# Substitutions in a minibinder against a jockey element polymerase

The target is the RNA-directed DNA polymerase from mobile element jockey of Elysia marginata.

Target sequence: MDKSNSTQLGRRPRVALGGSRGAENVFSPLAPQRIYLNVESVGEDSISDLSPFRLHKEIHSIVQKDIKMSKTGRGILLEVDSRMDEERLMRMNKLAGVKVKVARDGYLNTSRGVVKDRDLKGWKSEEFLEYVPSVINARRIEIRRGYRRIKTNTFVLTFSTPPPRPKRSRQDTCL

Starting binder sequence: DYDAFIEILGSRYDPKTGIYTVRYRETTPNGTVNRVIRVKAKPGDRSRTKRAIKAIAEAYLRRSQ

Predicted complex (target, then binder):
């Protein structure tokens, strides 16, 4: 594991052991957007206790495709792949006979990246918001050294898109 | 806490082609990958680093879809 020196300010990313490779593809078309929606019961009833088969069937009738779903404490989480499907589901106020409210998940639809470079010393947060796509927040990491706060060359960027999907590791043992 | 950590490892400008090449290391939960981004830049262009960081972010976002 290559570990940054003391200039890595804050928590280091979790590093998964597995195969990965660097490939540049700045000209690729954008992949379909992934959007996470929470469907939560209004009132005392909980849709998370209902049959997954019934929930899938009713969701399928709305978007005409199978949608990944998982249980949450008071409802279900849906993973959609288009703004059109999101809009259709956002209009839903009842699911399987239970009143519901649909909303974007507050955490899963954002991601956080850290960028470190000497040339960032003169940047301001506003430059990231204006210049870098999908950035909705930017802040410089500062470290405490004694009684002083020292500005680093590291920024934390918050993007309005979900983090990358975890990839399955692949080991090439024969070839 | 972070979904990606990007560190600029080095850069090179070729005035014959007008290509500014930036090598960077990207660490995510899927592992660590060394990557390269290339952007066009005129000689003396003082904003080429900004364009490179923009291109790095665009590439990251495309992979996260």
């Amino acid at each position: 594991m290559d570990k940054s020196n003391s200039t890595q300010l804050g928590r280091r990313p979790r590093v998964a052991l597995g195969g990965s490779r660097g490939a540049e593809n700045v000209f690729s078309p954008l992949a379909p957007q992934r959007i996470y929606l929470n469907v939560e019961s209004v009132g005392e009833d909980s849709i998370s206790d209902l049959s997954p088969f019934r929930l899938h069937k009713e969701i399928h009738s709305i978007v005409q495709k199978d949608i990944k779903m998982s249980k949450t404490g008071r409802g279900i989480l849906l993973e959609v792949d288009s703004r059109m499907d999101e809009e259709r589901l956002m209009r839903m106020n009842k699911l399987a006979g239970v009143k519901v409210k649909v909303a974007r998940d507050g955490y899963l639809n954002t991601s956080r990246g850290v960028v470190k470079d000497r040339d960032l010393k003169g940047w301001k947060s506003e430059e990231f918001l204006e210049y870098v796509p999908s950035v909705i927040n930017a802040r410089r990491i500062e470290i405490r050294r004694g009684y002083r706060r020292i500005k680093t060359n590291t920024f934390v960027l918050t993007f309005s898109t979900p983090p990358p999907r975890p990839k399955r590791s692949r080991q090439d043992t024969c070839l | 806490d972070y979904d990606a950590f990007i560190e600029i490892l080095g850069s090179r400008y070729d005035p014959k082609t007008g290509i500014y090449t930036v090598r960077y290391r990207e660490t995510t939960p899927n592992g660590t990958v060394n990557r390269v981004i290339r952007v066009k830049a005129k000689p003396g262009d003082r904003s080429r680093t900004k364009r490179a960081i923009k291109a790095i972010a665009e590439a990251y976002l495309r992979r996260s879809q």

All structures and binding effects described here are predicted by computation, and none has been measured.

## Trial 1: D3F

The D3F variant is predicted to bind worse than the starting design and is dropped. Binder D3, in the N-terminal loop, lies against target S111 and P163 and holds target R112 through backbone hydrogen bonds and a salt bridge. Phenylalanine has no charge or polar group to offer the arginine, which may be why the variant cannot be placed reliably on the target.

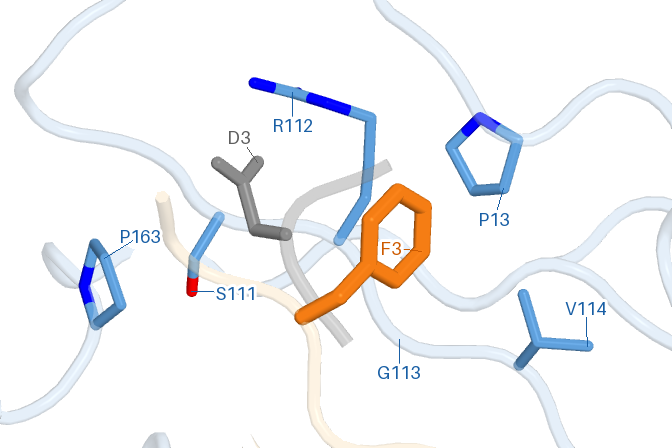
D3F, with the old side chain in gray, the new one in orange, and target residues including S111, R112 and P163 in blue. Here and below, any dashes link polar atoms that lie close in one sampled model; the discussion ignores those that don't recur across predictions.

## Trial 2: Q65R

The Q65R variant's predicted affinity is about unchanged, so the starting design stays. At the binder's C-terminus, glutamine and arginine both rest against target A31 and Q33. The pose shifts and binder E7 loses its packing with target K116, with no apparent net cost.

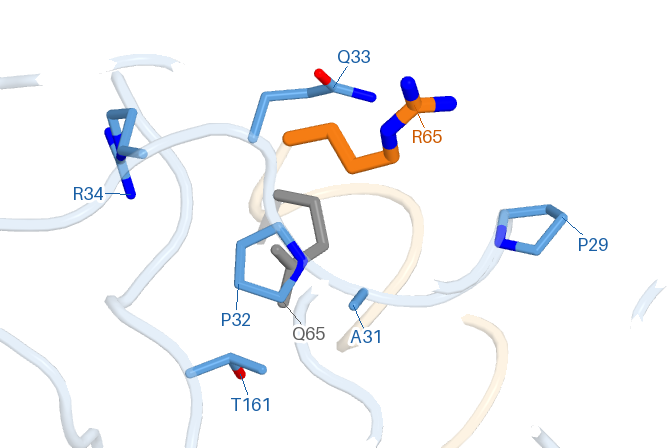
Q65R beside target A31, P32, Q33 and R34.

## Trial 3: A57G

Adding A57G to the binder should weaken binding. Binder A57, in the helix, only grazes target V132, P133 and F159, and the glycine variant has no dependable pose. Removing the methyl group probably leaves this nonpolar patch less well covered, and glycine also tends to destabilize helices.

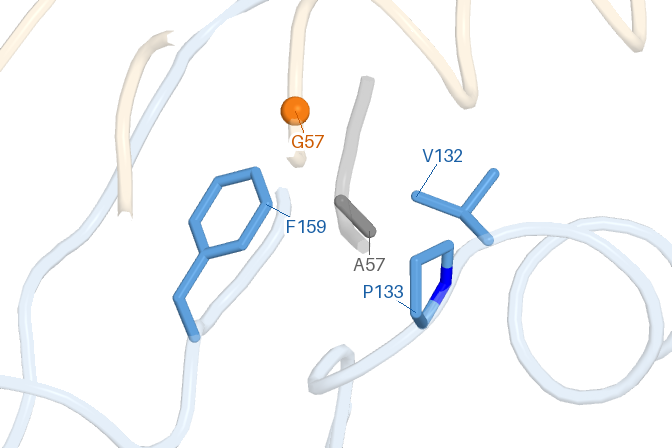
A57G facing target V132, P133 and F159.

## Trial 4: T27Y

The T27Y variant is set aside as a weaker predicted binder. T27, in the binder's second strand, makes no consistent contact with the target, and the variant's placement is uncertain. The contacts do not explain the loss.

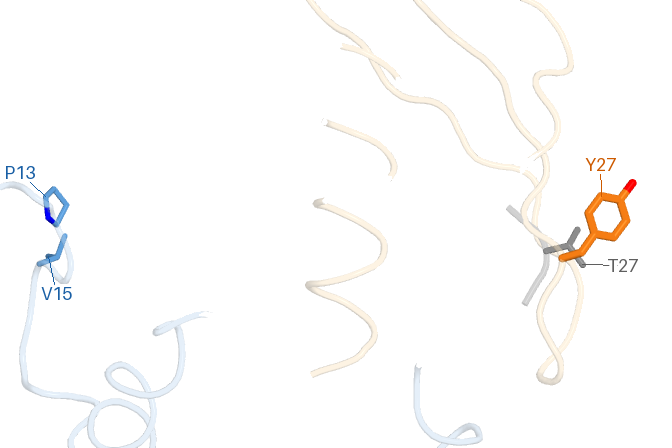
T27Y with target P13 and V15.

## Trial 5: Y2E

The Y2E variant's computed affinity decreases. Binder Y2, in the N-terminal loop, covers V114 and V156 on the target's strands, whereas glutamate yields no trustworthy model of the complex. A carboxylate is likely a poor replacement for an aromatic ring against these nonpolar valines.

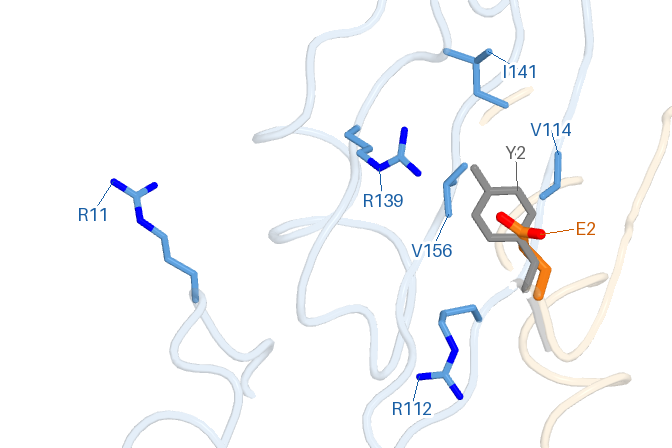
Y2E near target R112, V114, I141 and V156.

## Trial 6: N30Q

Adding N30Q should make little difference to binding, and it is not kept. Binder loop residue N30 hydrogen-bonds to the backbone of target R165 and K167 and leans on K167. In a shifted pose, the longer glutamine merely brushes target P166 and R168, suggesting that those hydrogen bonds between loops contribute little.

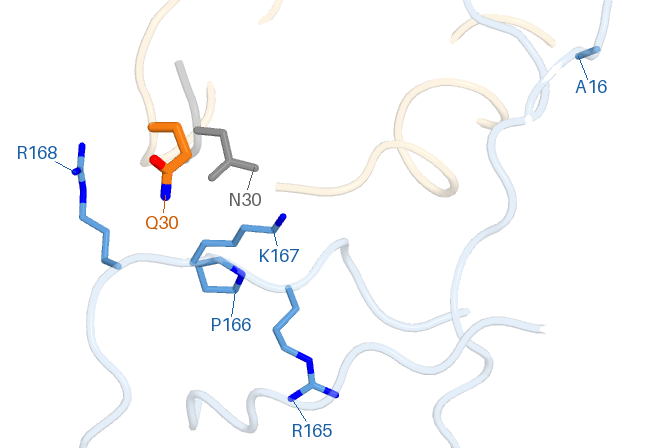
N30Q alongside target R165, P166, K167 and R168.

## Trial 7: I8V

The I8V variant is predicted to bind far better and is carried forward as the best design so far. In the binder's first strand, either residue pairs its backbone with target K116 and sits against target D117. The pose shifts, and binder A4 loses its backbone hydrogen bond to target R112.

These contacts do not account for so large a gain. One possibility is that valine, which keeps the strand-favoring branched shape with one carbon fewer, lets the binder settle more comfortably against the target.

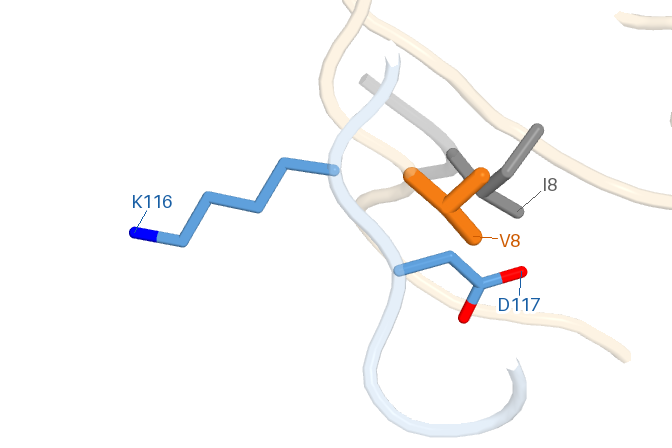
I8V next to target K116 and D117.

## Trial 8: D3K

The D3K variant's predicted affinity falls sharply from that of the I8V design. There, binder D3 still touches target S111 and P163 and hydrogen-bonds to the backbone of target R112. With lysine, no reliable pose emerges. Its side chain cannot accept a hydrogen bond as aspartate does, and the arginine may repel its positive charge.

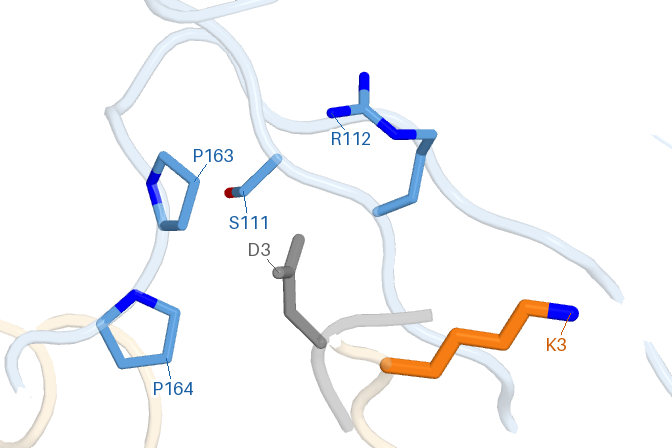
D3K laid onto the earlier design's pose, near target S111, R112, P163 and P164.

## Trial 9: S64L

Adding S64L should make binding weaker. Near the end of the binder's helix, serine and leucine both meet target P164. As the pose shifts, binder Y20 gains a hydrogen bond to target D119, and binder T49 and K50 gain packing with target W123 and E127 respectively, while binder N30 loses its packing with target K167. This exchange offers no clear reason for the decline.

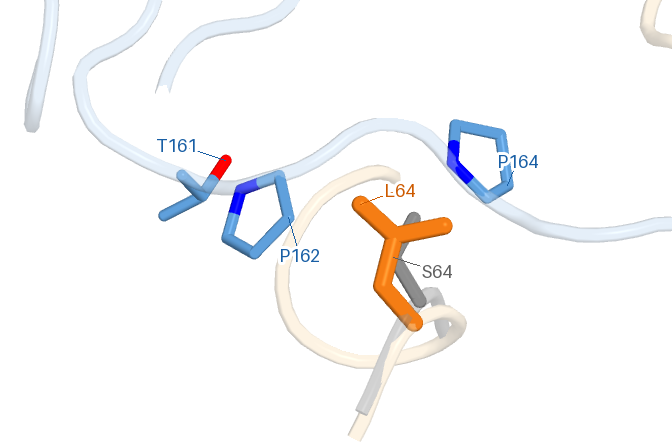
S64L near target T161, P162 and P164, with the old binder laid onto the new pose.

## Trial 10: K50Y

The K50Y variant is dropped, since it is modelled to bind worse. Binder K50, in the helix, lies along target W123 and Y131 and forms a salt bridge with target E127. Tyrosine keeps the aromatic neighbors but offers E127 only a hydrogen bond. Losing the charge pair probably outweighs the contact that binder T49 gains with target W123 in the shifted pose.

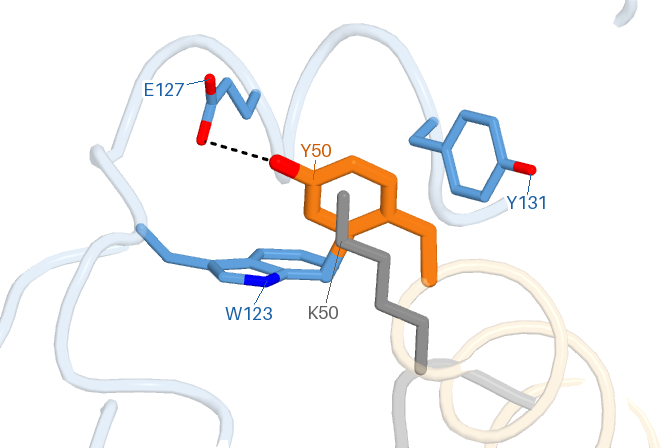
K50Y among target W123, E127 and Y131.

## Trial 11: D3W

The D3W variant's computed affinity drops steeply. Binder D3 fits against target S111 and P163 while bonding to the backbone of target R112, but the tryptophan variant cannot be positioned with confidence. As with phenylalanine, a bulky ring seems unable to stand in for the small carboxylate.

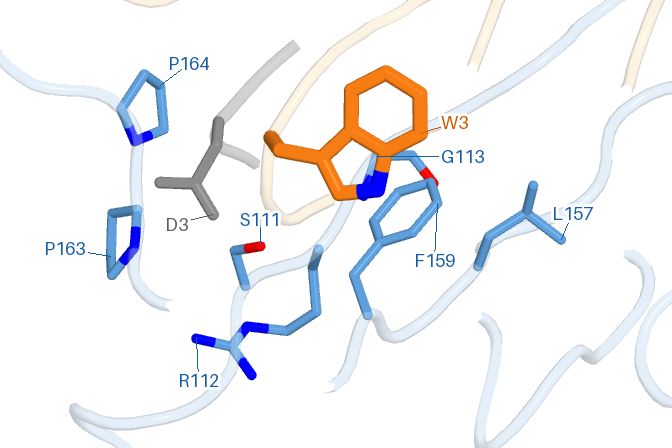
D3W laid onto the earlier design's pose, among target S111, R112, F159 and P163.

## Trial 12: I6Y

Adding I6Y should make binding much weaker. In the binder's first strand, both residues pair with the backbone of target V114 and K116 and contact target V115. The variant even restores the backbone bond from binder A4 to target R112, and brings binder I53 against target L120 and binder L61 against target T161.

The contacts leave the loss unexplained. The large ring may fit poorly where a compact, branched side chain supported the strand pairing.

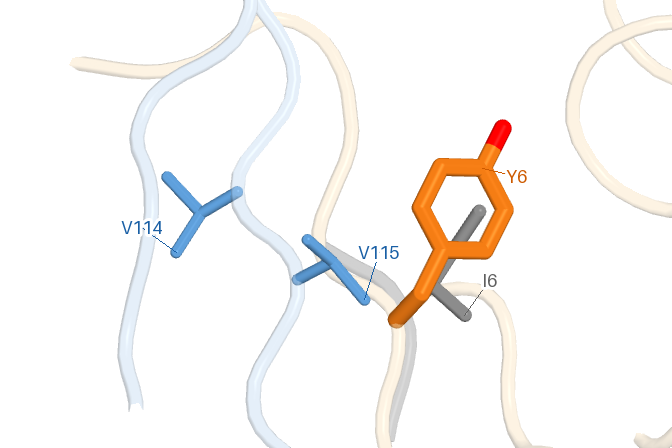
I6Y beside target V114 and V115, with the old binder laid onto the new pose.

## Trial 13: S47N

The S47N variant brings no predicted gain or loss, so the I8V design remains the best so far. Serine and asparagine at this binder helix position both just skim target Y131, consistent with a peripheral site that tolerates either small polar residue.

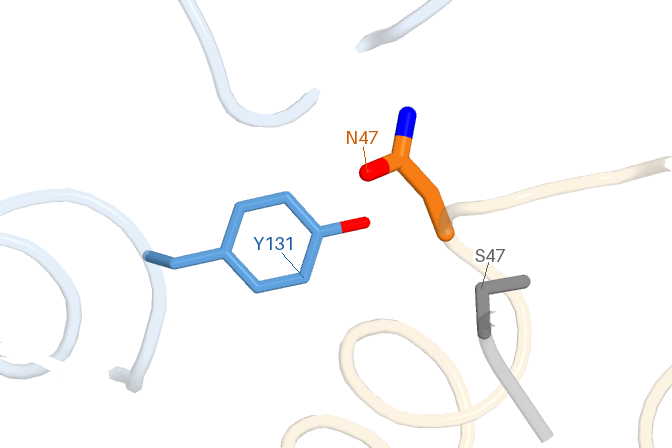
S47N near target Y131.

## Trial 14: K54L

The K54L variant's predicted affinity decreases greatly. Binder K54, in the helix, rests on target P133, whereas leucine contacts target Y131 in a shifted pose. Binder A4 regains its backbone bond to target R112, and binder T49 and I53 reach target W123 and F128 respectively. Despite these additions, the branched leucine may seat the helix less favorably than the flexible lysine, though the contacts do not settle the cause.

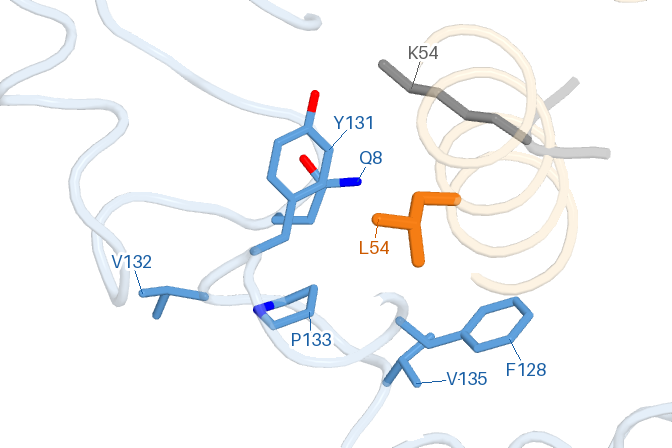
K54L with target F128, Y131, V132 and P133.

## Trial 15: F5Y

Adding F5Y should leave binding about the same, and it is not retained. Binder F5, in the first strand, lies across target V114 and K116. Tyrosine keeps only the V114 contact, and binder I53 parts from target W123 as the pose shifts. Either ring appears adequate here.

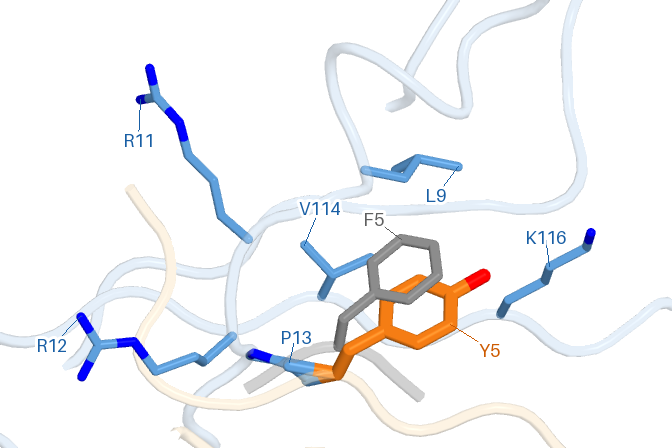
F5Y near target P13, V114 and K116.

## Trial 16: D3N

The D3N variant is expected to bind worse and is dropped. In a shifted pose, binder N3 retains the hydrogen bonds to the backbone of target R112 and the contact with target P163, but loses target S111. Asparagine is nearly aspartate's size but neutral, so the result suggests that the negative charge matters as well as the shape.

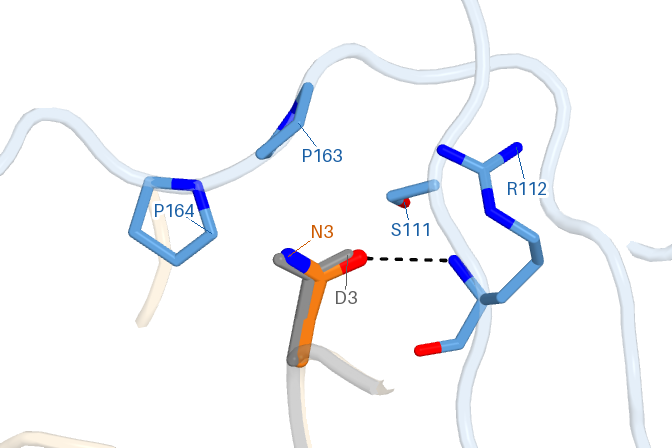
D3N near target S111, R112 and P163, with the old binder laid onto the new pose.

## Trial 17: A57L

The A57L variant's predicted affinity increases, and the substitution joins I8V in the best design so far. From the binder's helix, alanine scarcely reaches target V132 and F159, while leucine nestles against target F128, V132, L157 and F159. The pose shifts, bringing binder K54 against target V132 and adding a backbone hydrogen bond from binder S64 to target R34.

Leucine probably fills a hydrophobic pocket that alanine leaves largely empty. That reading also fits the predicted loss with the still smaller glycine.

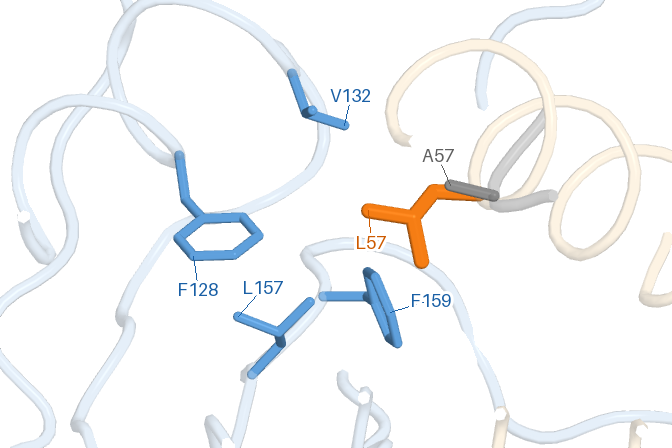
A57L among target F128, V132, L157 and F159.

## Trial 18: T49N

Adding T49N to the design with I8V and A57L should make binding no different, so threonine stays. Both residues contact target D119 from the binder's helix. Asparagine adds hydrogen bonds to target D117 and W123, and binder N30 gains one to the backbone of target R165. These bonds may only repay the cost of taking polar groups out of water.

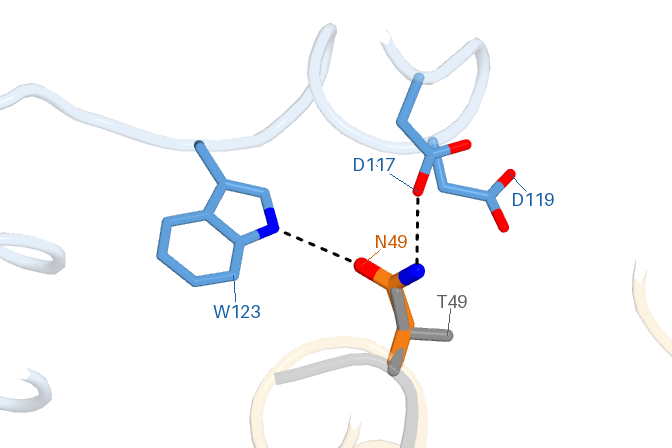
T49N with target D117, D119 and W123.

## Trial 19: L61F

The L61F variant shows neither gain nor loss in predicted binding and is not kept. Binder L61, in the helix, touches target F159, and phenylalanine extends to target S134 and T161 as well. Binder A4 regains its backbone bond to target R112, and binder N30 engages target R165 and P166. However, binder D3 loses target P164 and binder L57 loses target F128, so the changes may cancel.

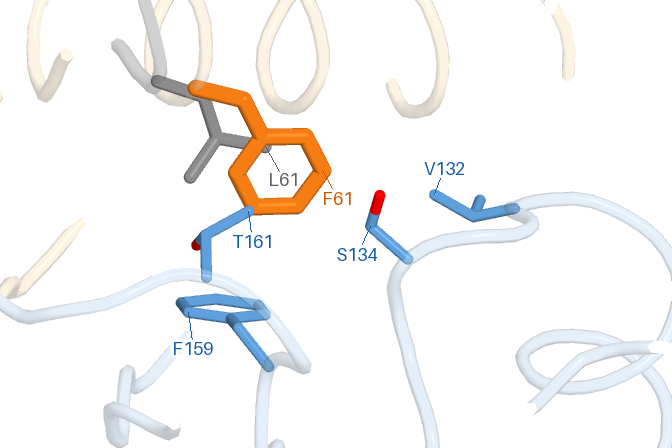
L61F beside target S134, F159 and T161.

## The best design and what the target favors

The best design overall carries I8V and A57L. It is predicted to bind far better than the starting design, and its interface is modelled with confidence.

Final binder sequence: DYDAFIEVLGSRYDPKTGIYTVRYRETTPNGTVNRVIRVKAKPGDRSRTKRAIKAILEAYLRRSQ

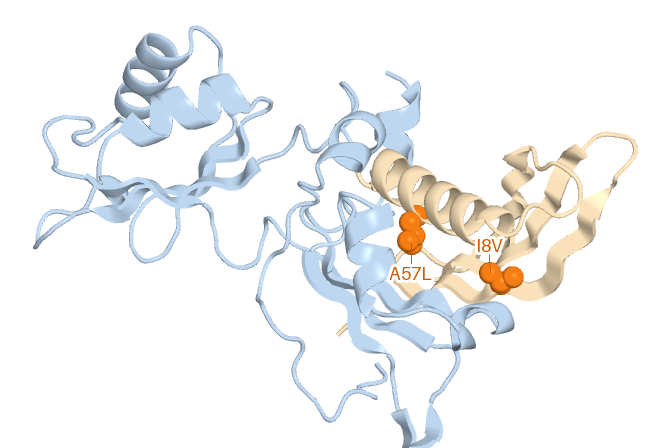
The whole final complex, with the target in pale blue, the binder in pale orange, and the side chains changed by I8V and A57L as orange spheres.

The predictions favor a binder that pairs a strand with the target's backbone from R112 to K116 and lays a helix over the neighboring hydrophobic surface. Along the binder's strand, compact branched side chains do best at positions 6 and 8: isoleucine far outranks tyrosine at 6, and valine far outranks isoleucine at 8. Position 5 accepts phenylalanine or tyrosine. Just before the strand, binder position 2 favors tyrosine against target V114 and V156, and position 3 favors aspartate beside target R112 over every replacement tried.

On the binder's helix, the predictions favor leucine at 57, reaching target F128, V132, L157 and F159. They also favor lysine at 50, where it pairs with target E127, and at 54, where it rests against target V132. Binder positions 30, 47, 49, 61 and 65 tolerate the substitutions tried without improving.

The predictions argue against removing the binder's charges at 3, 50 or 54, and against glutamate at 2, tyrosine at 6 or 27, glycine at 57 and leucine at 64. Extra contacts alone are a poor guide, because several variants gain them while their predicted binding stays level or weakens.